The target was the MPN domain of Swoo_4561, a UPF0758 protein from Shewanella woodyi. The site was a surface formed mainly by two helices and the loops following them, and the binder was a 65-residue helical minibinder.

Target sequence: ILSDPDLTRDYLMRQLRDRAYEVFAILLLDSQHRVIQFVELFRGTIDSASVYPRDVVSLVLEKKAAAVIVCHNHPSGVAEPSHADRRITERLKCALSTIDVSLLDHMVVGDREIVSFAERGWI

Starting binder sequence: SPTVPREIVRRAFIEAARQEGVDVEDERLFETAEKYVQLYLQKRGSITPRKMLDVIKLIIRLFAN

Folding the sequences together gives this model.
């Protein structure tokens, strides 16, 4: 069950920490914030914001998600978000708001920690 | 399930495409926009003309090359 924030963080850590390259993934949520599905969207260098917004919007509408959490790992082990991560997050928030879907958080998975955009006040 | 008549979506697409500077006759982009307008409607239960235009512009910005 992934409705508990601590269990969600533990789940994401197990899914993403040990990957050899960056993986961008999405947690699709229903209107009660229960998890519908976890989907890996992209593997490799995260450097194109246009690719992520269209894939996220497509998936959200097809799966009828009410909210999402996005996540990715840093293979370096350092969870501190980059400027690119912040720009991608802002673009995703704008796109999702057009279709009335909440971006609840962006979580960056390092070796020993997760950084939450929401806890940083960036969302 | 409610749907929007295809010709209504096409008129909105033409307006949005002109505003976004893309080919109003791009049938692939139109089909994509219509698909997502209908998915939005199925999810939300209703769609206003203004929201339809906003959704179509978003699709154009995201899917046009």
């Amino acid at each position: 069950i992934l409705s508990d924030p601590d269990l969600t963080r533990d789940y994401l850590m197990r899914q993403l920490r040990d990957r050899a390259y960056e993986v961008f993934a999405i947690l699709l949520l229903d209107s009660q914030h229960r998890v519908i599905q976890f989907v890996e969207l992209f593997r490799g260098t995260i450097d194109s914001a246009s690719v992520y917004p269209r894939d996220v919007v497509s998936l959200v509408l097809e799966k009828k998600a009410a909210a999402v959490i996005v996540c990715h790992n840093h293979p370096s082990g350092v969870a501190e978000p980059s400027h690119a991560d912040r720009r991608i997050t802002e673009r995703l928030k704008c796109a999702l708001s057009t279709i009335d879907v909440s971006l609840l958080d962006h979580m960056v998975v390092g070796d020993r920690e997760i950084v939450s955009f929401a806890e940083r006040g960036w969302i | 399930s409610p749907t929007v008549p295809r010709e209504i979506v096409r008129r909105a697409f033409i307006e949005a495409a002109r505003q976004e500077g893309v080919d109003v006759e791009d049938e692939r982009l139109f089909e994509t926009a219509e698909k997502y307008v209908q998915l939005y409607l199925q999810k939300r239960g209703s769609i206003t003309p203004r929201k339809m235009l906003d959704v179509i512009k978003l699709i154009i910005r995201l899917f046009a090359n």

The middle of the target's site was largely nonpolar (P53, V57, L61, A95, I99), with polar and charged residues around it (R54, S58, E62, K64, T98, D100). The starting binder met this surface with its second and third helices. Every structure and every effect on binding described here was computed, not measured. Each candidate carried one substitution in the binder and was compared with its parent, the best design up to that point.

## Candidate 1: V55F

Predicted binding by the V55F variant fell far behind that of the parent. V55, on the binder's third helix, had only grazed target T98 and I99, yet with phenylalanine there the binder could not be placed reliably. A lightly engaged side chain need not have room to grow, and the ring probably crowded either the interface or the binder's own helices.

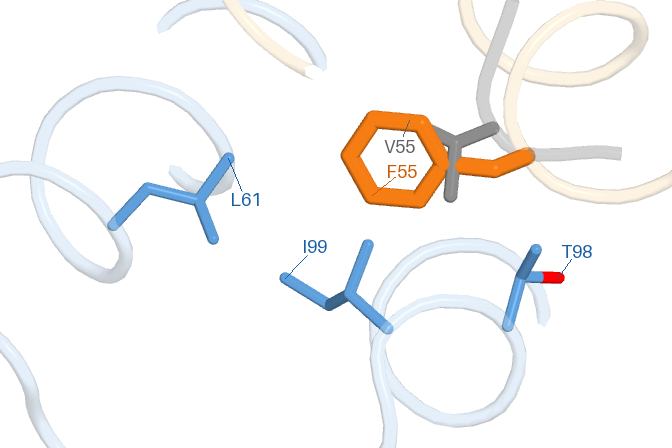
Binder V55F near target L61, T98 and I99, with the old side chain in gray, the new one in orange and target residues in blue. Each close-up shows one of several predicted models, with close polar atoms joined by dashes; the description keeps to bonds found in a majority of the models.

## Candidate 2: L58E

Under L58E, modelled affinity dropped steeply. In the parent, this third-helix leucine lay against target V57, A95 and T98; the glutamate variant gave no dependable bound structure. The patch offers mostly methyl groups and no countercharge, so it presumably suited leucine's shape and greasiness much better than a carboxylate.

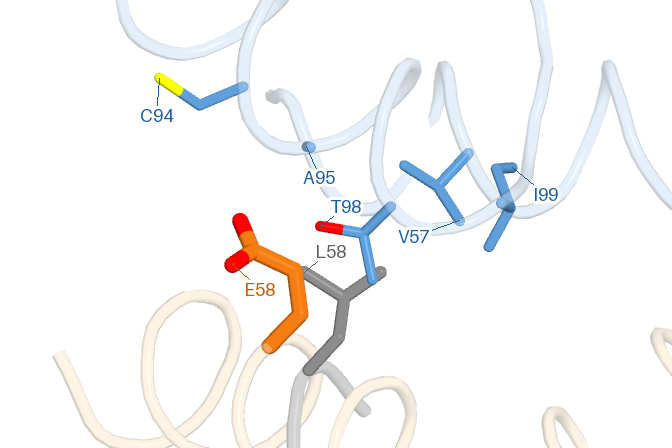
Binder L58E with target V57, C94, A95, T98 and I99.

## Candidate 3: Q42L

Q42L was predicted to be a neutral change. The glutamine, on the binder's second helix, had brushed target K64, and leucine settled more fully against it. Lysine's methylene chain can serve as a nonpolar surface, but this contact at the edge of the site apparently added little, and the substitution was not kept.

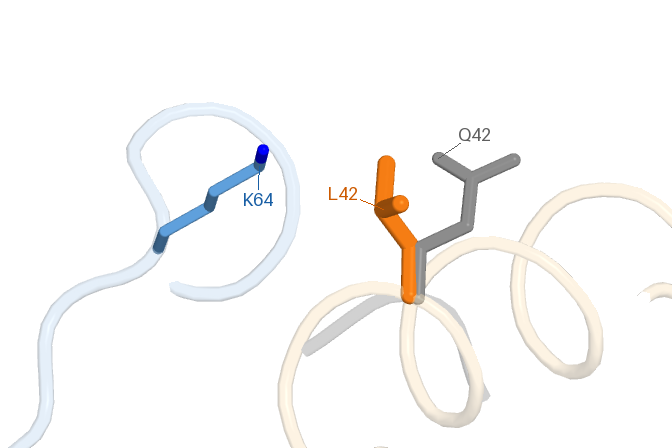
Binder Q42L beside target K64.

## Candidate 4: K35I

For K35I, the computed verdict was neutral. Second-helix K35 had formed a salt bridge with target E62, whereas isoleucine found no lasting partner. Binder Y36 and L39 also let go of target E62, and binder L58 of target V57. Exposed salt bridges often barely repay the cost of shedding water, which may explain the tolerance. The starting design remained the parent.

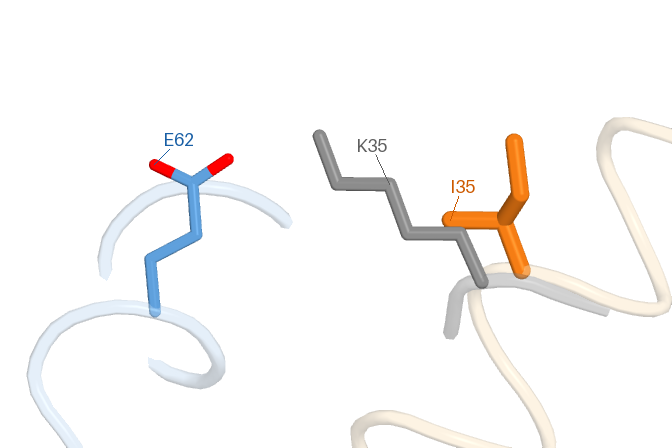
Binder K35I beside target E62.

## Candidate 5: R44M

The predicted effect of R44M on affinity was beneficial. Second-helix R44 had rested against target D100 without a salt bridge, and methionine only skimmed that residue. The hydrogen bond from binder Y36 to target E62 disappeared, as did the contact of binder L58 with target V57. These losses do not explain the gain, though it may have helped to remove a positive charge near binder K43 and K51. This candidate became the parent.

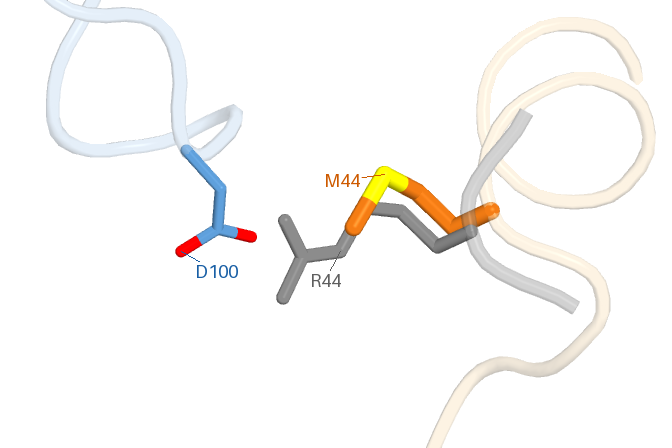
Binder R44M beside target D100.

## Candidate 6: L62R

L62R was expected to make the binder far inferior to its new parent. The third-helix leucine had covered target P53 and R54, and with arginine no credible complex emerged. The likely cost was the loss of a compact nonpolar fit, perhaps compounded by a positive charge next to the target's arginine.

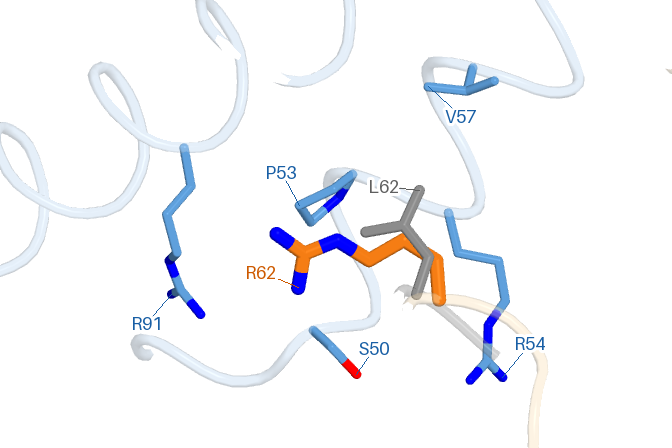
Binder L62R with target S50, P53, R54, V57 and R91.

## Candidate 7: K43S

Modelled binding by the K43S variant trailed that of the parent. From the second helix, K43 had stretched along target L61, K64 and A65 and donated a hydrogen bond to the A65 backbone. Serine made only glancing contact with target L61 and K64, and was presumably too short to supply either the packing or the bond.

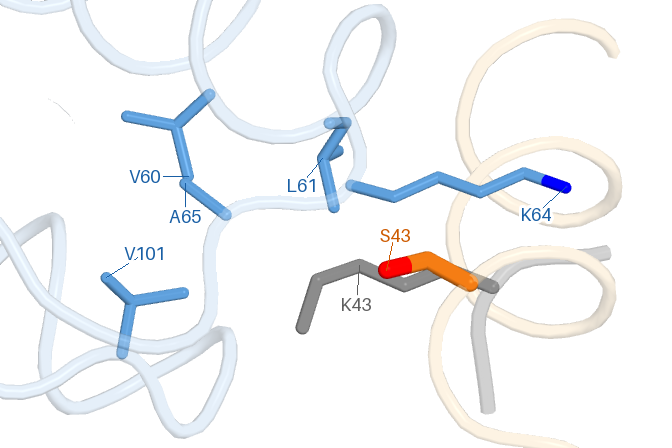
Binder K43S with target V60, L61, K64, A65 and V101.

## Candidate 8: L62Y

With L62Y, predicted affinity fell sharply. Tyrosine kept the leucine's contact with target P53 but exchanged target R54 for A95, while binder L58 regained target V57. New contacts were therefore no guarantee of improvement. The long, flat ring with its polar tip probably fitted this spot less well than a branched aliphatic side chain.

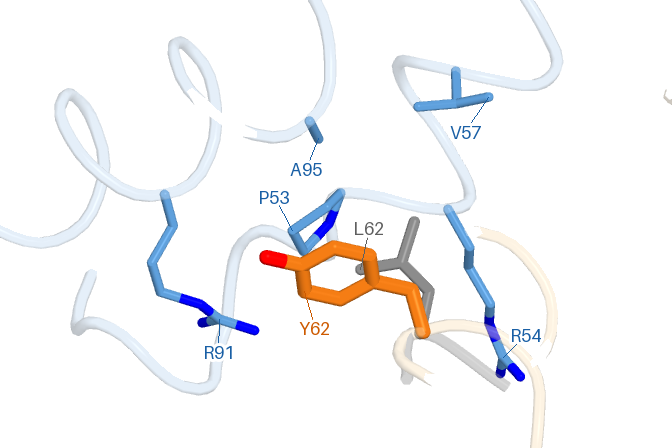
Binder L62Y with target P53, R54, V57, R91 and A95.

## Candidate 9: F63L

F63L gave what was predicted to be a weaker binder. Near the end of the third helix, both side chains leaned on target R54. Binder Y36, however, lost its hydrogen bond to target S58, bonded to the backbone of target R54, and gained packing against that residue and target V57. Leucine may have offered the arginine a poorer surface than a ring, though the rearrangement could also have contributed.

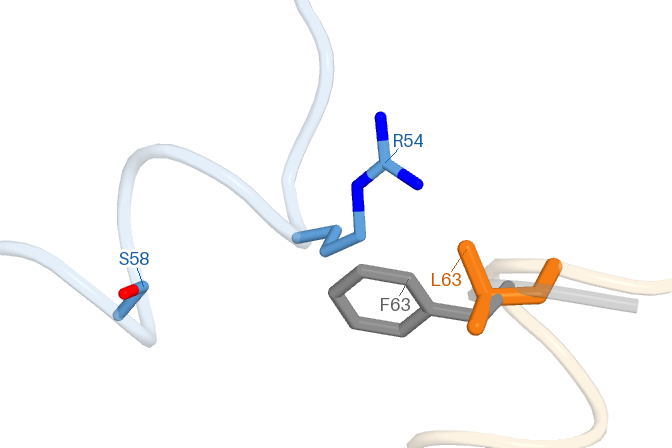
Binder F63L with target R54 and S58.

## Candidate 10: K43D

K43D came out as a loss in computed affinity. Aspartate stayed against target K64 and formed a salt bridge with it, and binder Y36 recovered its hydrogen bond to target E62. Gone were the lysine's contacts with target L61 and A65, including the backbone hydrogen bond. A complementary charge apparently could not make up for the shorter reach.

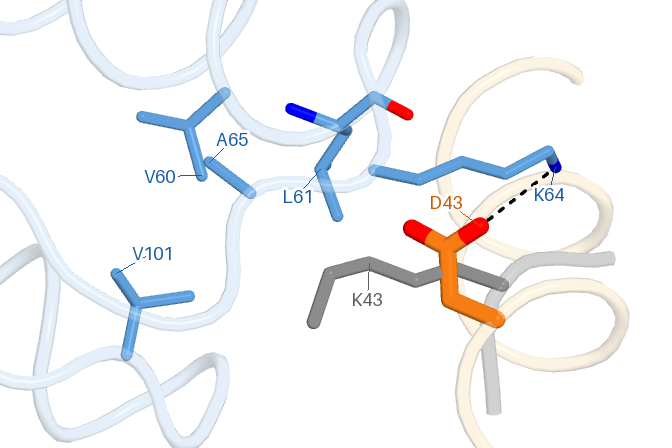
Binder K43D with target V60, L61, K64, A65 and V101.

## Candidate 11: K43V

The modelled effect of K43V on affinity was strongly detrimental. Of the lysine's partners, valine retained only target K64, although binder M44 gained contact with target D100. Like serine and aspartate, it lost the bond to the target A65 backbone, a plausible shared cause. The contacts do not show why valine fared worst; its β-branching may have sat poorly in the helix.

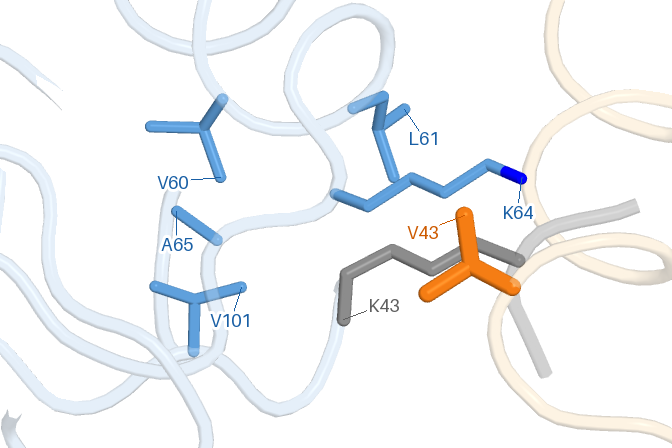
Binder K43V with target V60, L61, K64, A65 and V101.

## Candidate 12: Y40I

Y40I left the binder far below the parent in predicted binding. This second-helix tyrosine had laid its ring against target L61 and I99 and hydrogen-bonded to target D100. Isoleucine preserved the nonpolar contacts but not the bond. In addition, binder L39 parted from target L61, and binder K43 from target K64. The tyrosine thus seemed both to provide a polar link and to help seat its neighbours.

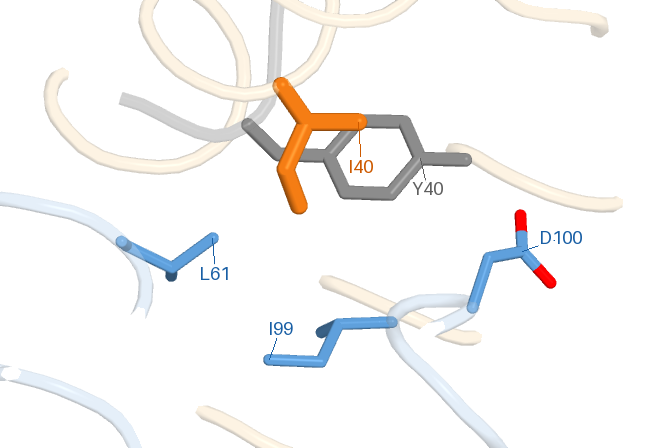
Binder Y40I with target L61, I99 and D100.

## Candidate 13: L58S

Computed binding by the L58S variant lagged far behind the parent's. The leucine had been nestled against target A95 and T98, and serine left the binder without a well-defined position on the target. Since a small, uncharged residue also did badly, glutamate's charge was probably not the whole problem: the nonpolar packing itself appeared to matter.

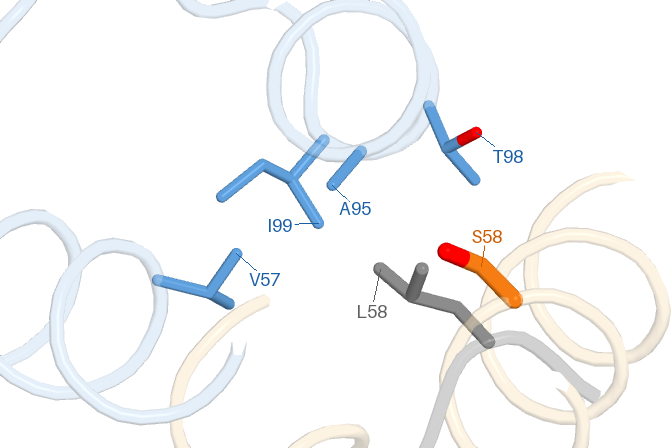
Binder L58S with target V57, A95, T98 and I99.

## Candidate 14: D54E

Under D54E, predicted affinity went up. Aspartate and glutamate alike made only marginal contact with target T98 from the third helix, so the contacts offer no explanation. Glutamate keeps the charge and is more favorable within a helix, and it may have steadied the segment bearing binder L58 and L62. D54E was carried forward with R44M in the new parent.

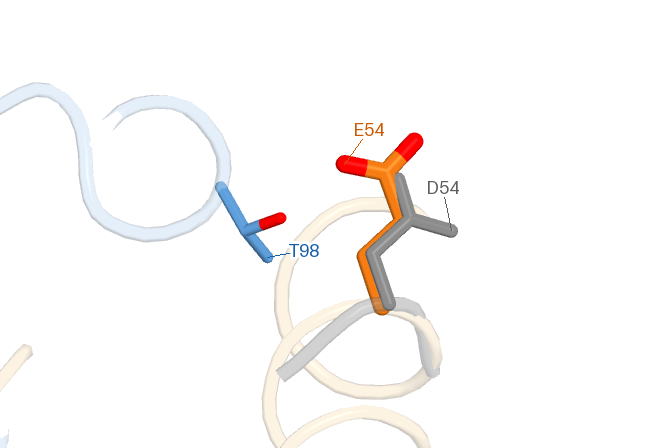
Binder D54E beside target T98.

## Candidate 15: L58Y

L58Y yielded a much poorer binder in the predictions. Where leucine had met target A95 and T98, tyrosine produced no trustworthy arrangement of the two proteins. Charged, small and aromatic replacements had now all fared badly, suggesting that this position needed leucine's size and shape as well as its hydrophobicity.

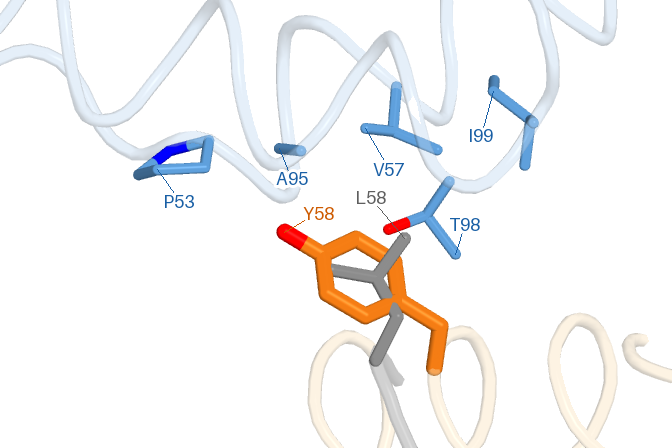
Binder L58Y with target P53, V57, A95, T98 and I99.

## Candidate 16: L62Q

For L62Q, the computed verdict was a heavy loss. In this parent the leucine touched target P53, R54 and V57, while the glutamine complex was too uncertain to interpret. Glutamine is close to leucine in size, so excess bulk alone was unlikely to explain this position's sensitivity. Like arginine and tyrosine, it brought a polar group and a different shape to a largely nonpolar contact.

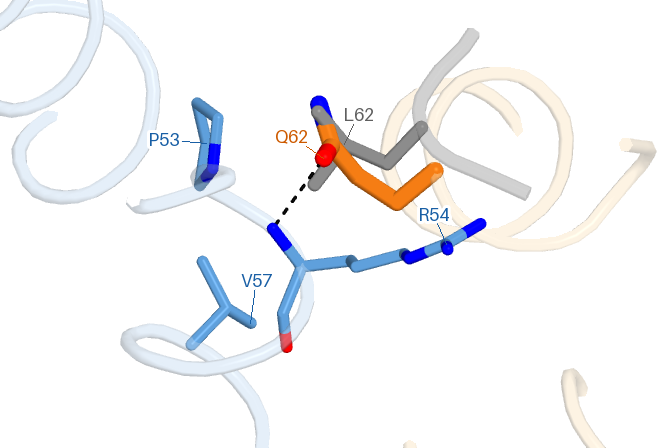
Binder L62Q with target P53, R54 and V57.

## Candidate 17: F63W

The expected effect of F63W on affinity was favorable. Tryptophan maintained the phenylalanine's contact with target R54 and extended to target S58. Aromatic faces pair well with arginine, and the order of leucine, phenylalanine and tryptophan suggested that a broader ring covered this part of the target helix better. F63W joined R44M and D54E in the parent.

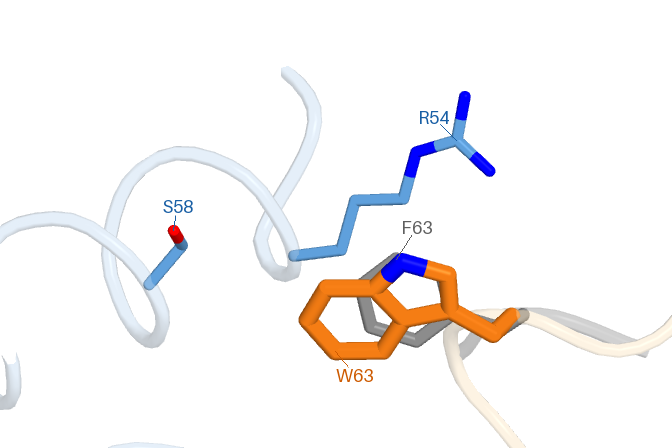
Binder F63W with target R54 and S58.

## Candidate 18: Y36T

Y36T was predicted to leave the binder on par with the parent. The second-helix tyrosine had hydrogen-bonded to target S58 and E62 and lain against target S58 and L61; threonine scarcely reached target V57 and L61. Binder L39 picked up target E62 and binder K43 picked up target L61, while binder L62 lost target V57. The neighbours may have compensated, or the hydrogen bonds may have been worth little. Y36T was not kept.

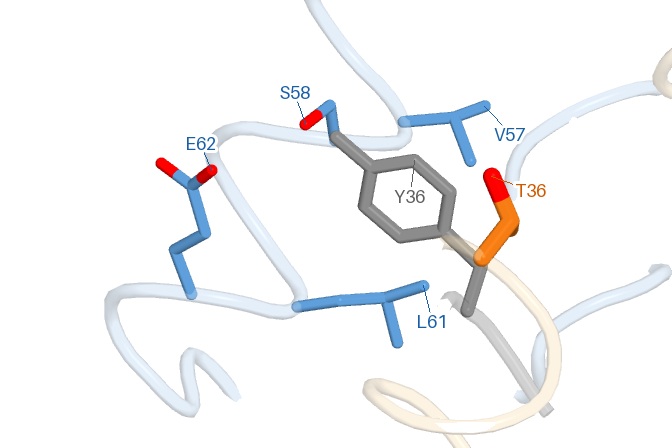
Binder Y36T with target V57, S58, L61 and E62.

## The best design and what the target wants

The best design combined R44M, D54E and F63W. Its predicted binding was far better than that of the starting design, and its interface was modelled with confidence.

Final binder sequence: SPTVPREIVRRAFIEAARQEGVDVEDERLFETAEKYVQLYLQKMGSITPRKMLEVIKLIIRLWAN

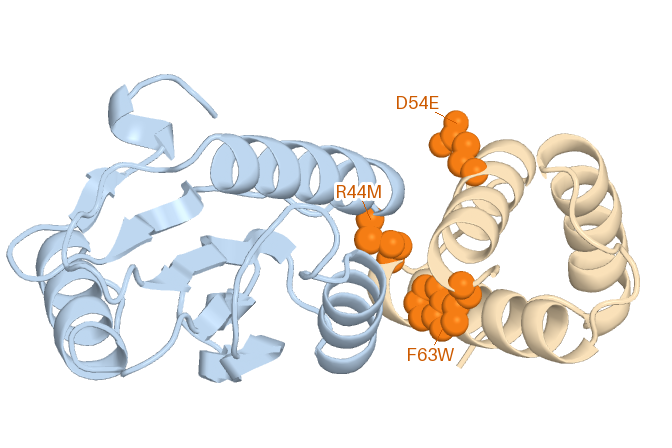
The final complex, with the target in pale blue, the binder in pale orange and the side chains from R44M, D54E and F63W as orange spheres.

On the binder's third helix, the predictions favored leucine at 58, against target V57, A95 and T98, and at 62, against target P53, R54 and V57. Next to these they favored a broad aromatic at 63, with tryptophan spanning target R54 and S58.

On the second helix, they favored side chains that combined packing with a hydrogen bond: Y40 lying on target L61 and I99 while bonding to D100, and K43 reaching the target A65 backbone. Binder L39, on target L61, and third-helix K51, linked to target T98 and D100, also belonged to the interface but were never varied. Methionine at binder position 44 and glutamate at 54 were preferred despite little direct contact, while 35, 36 and 42 each tolerated the one substitution tried.

The predictions argued against polar, charged or aromatic replacements for the leucines at binder positions 58 and 62, a bulky ring at 55, a short side chain at 43, and an aliphatic residue in place of the ring at 40 or 63.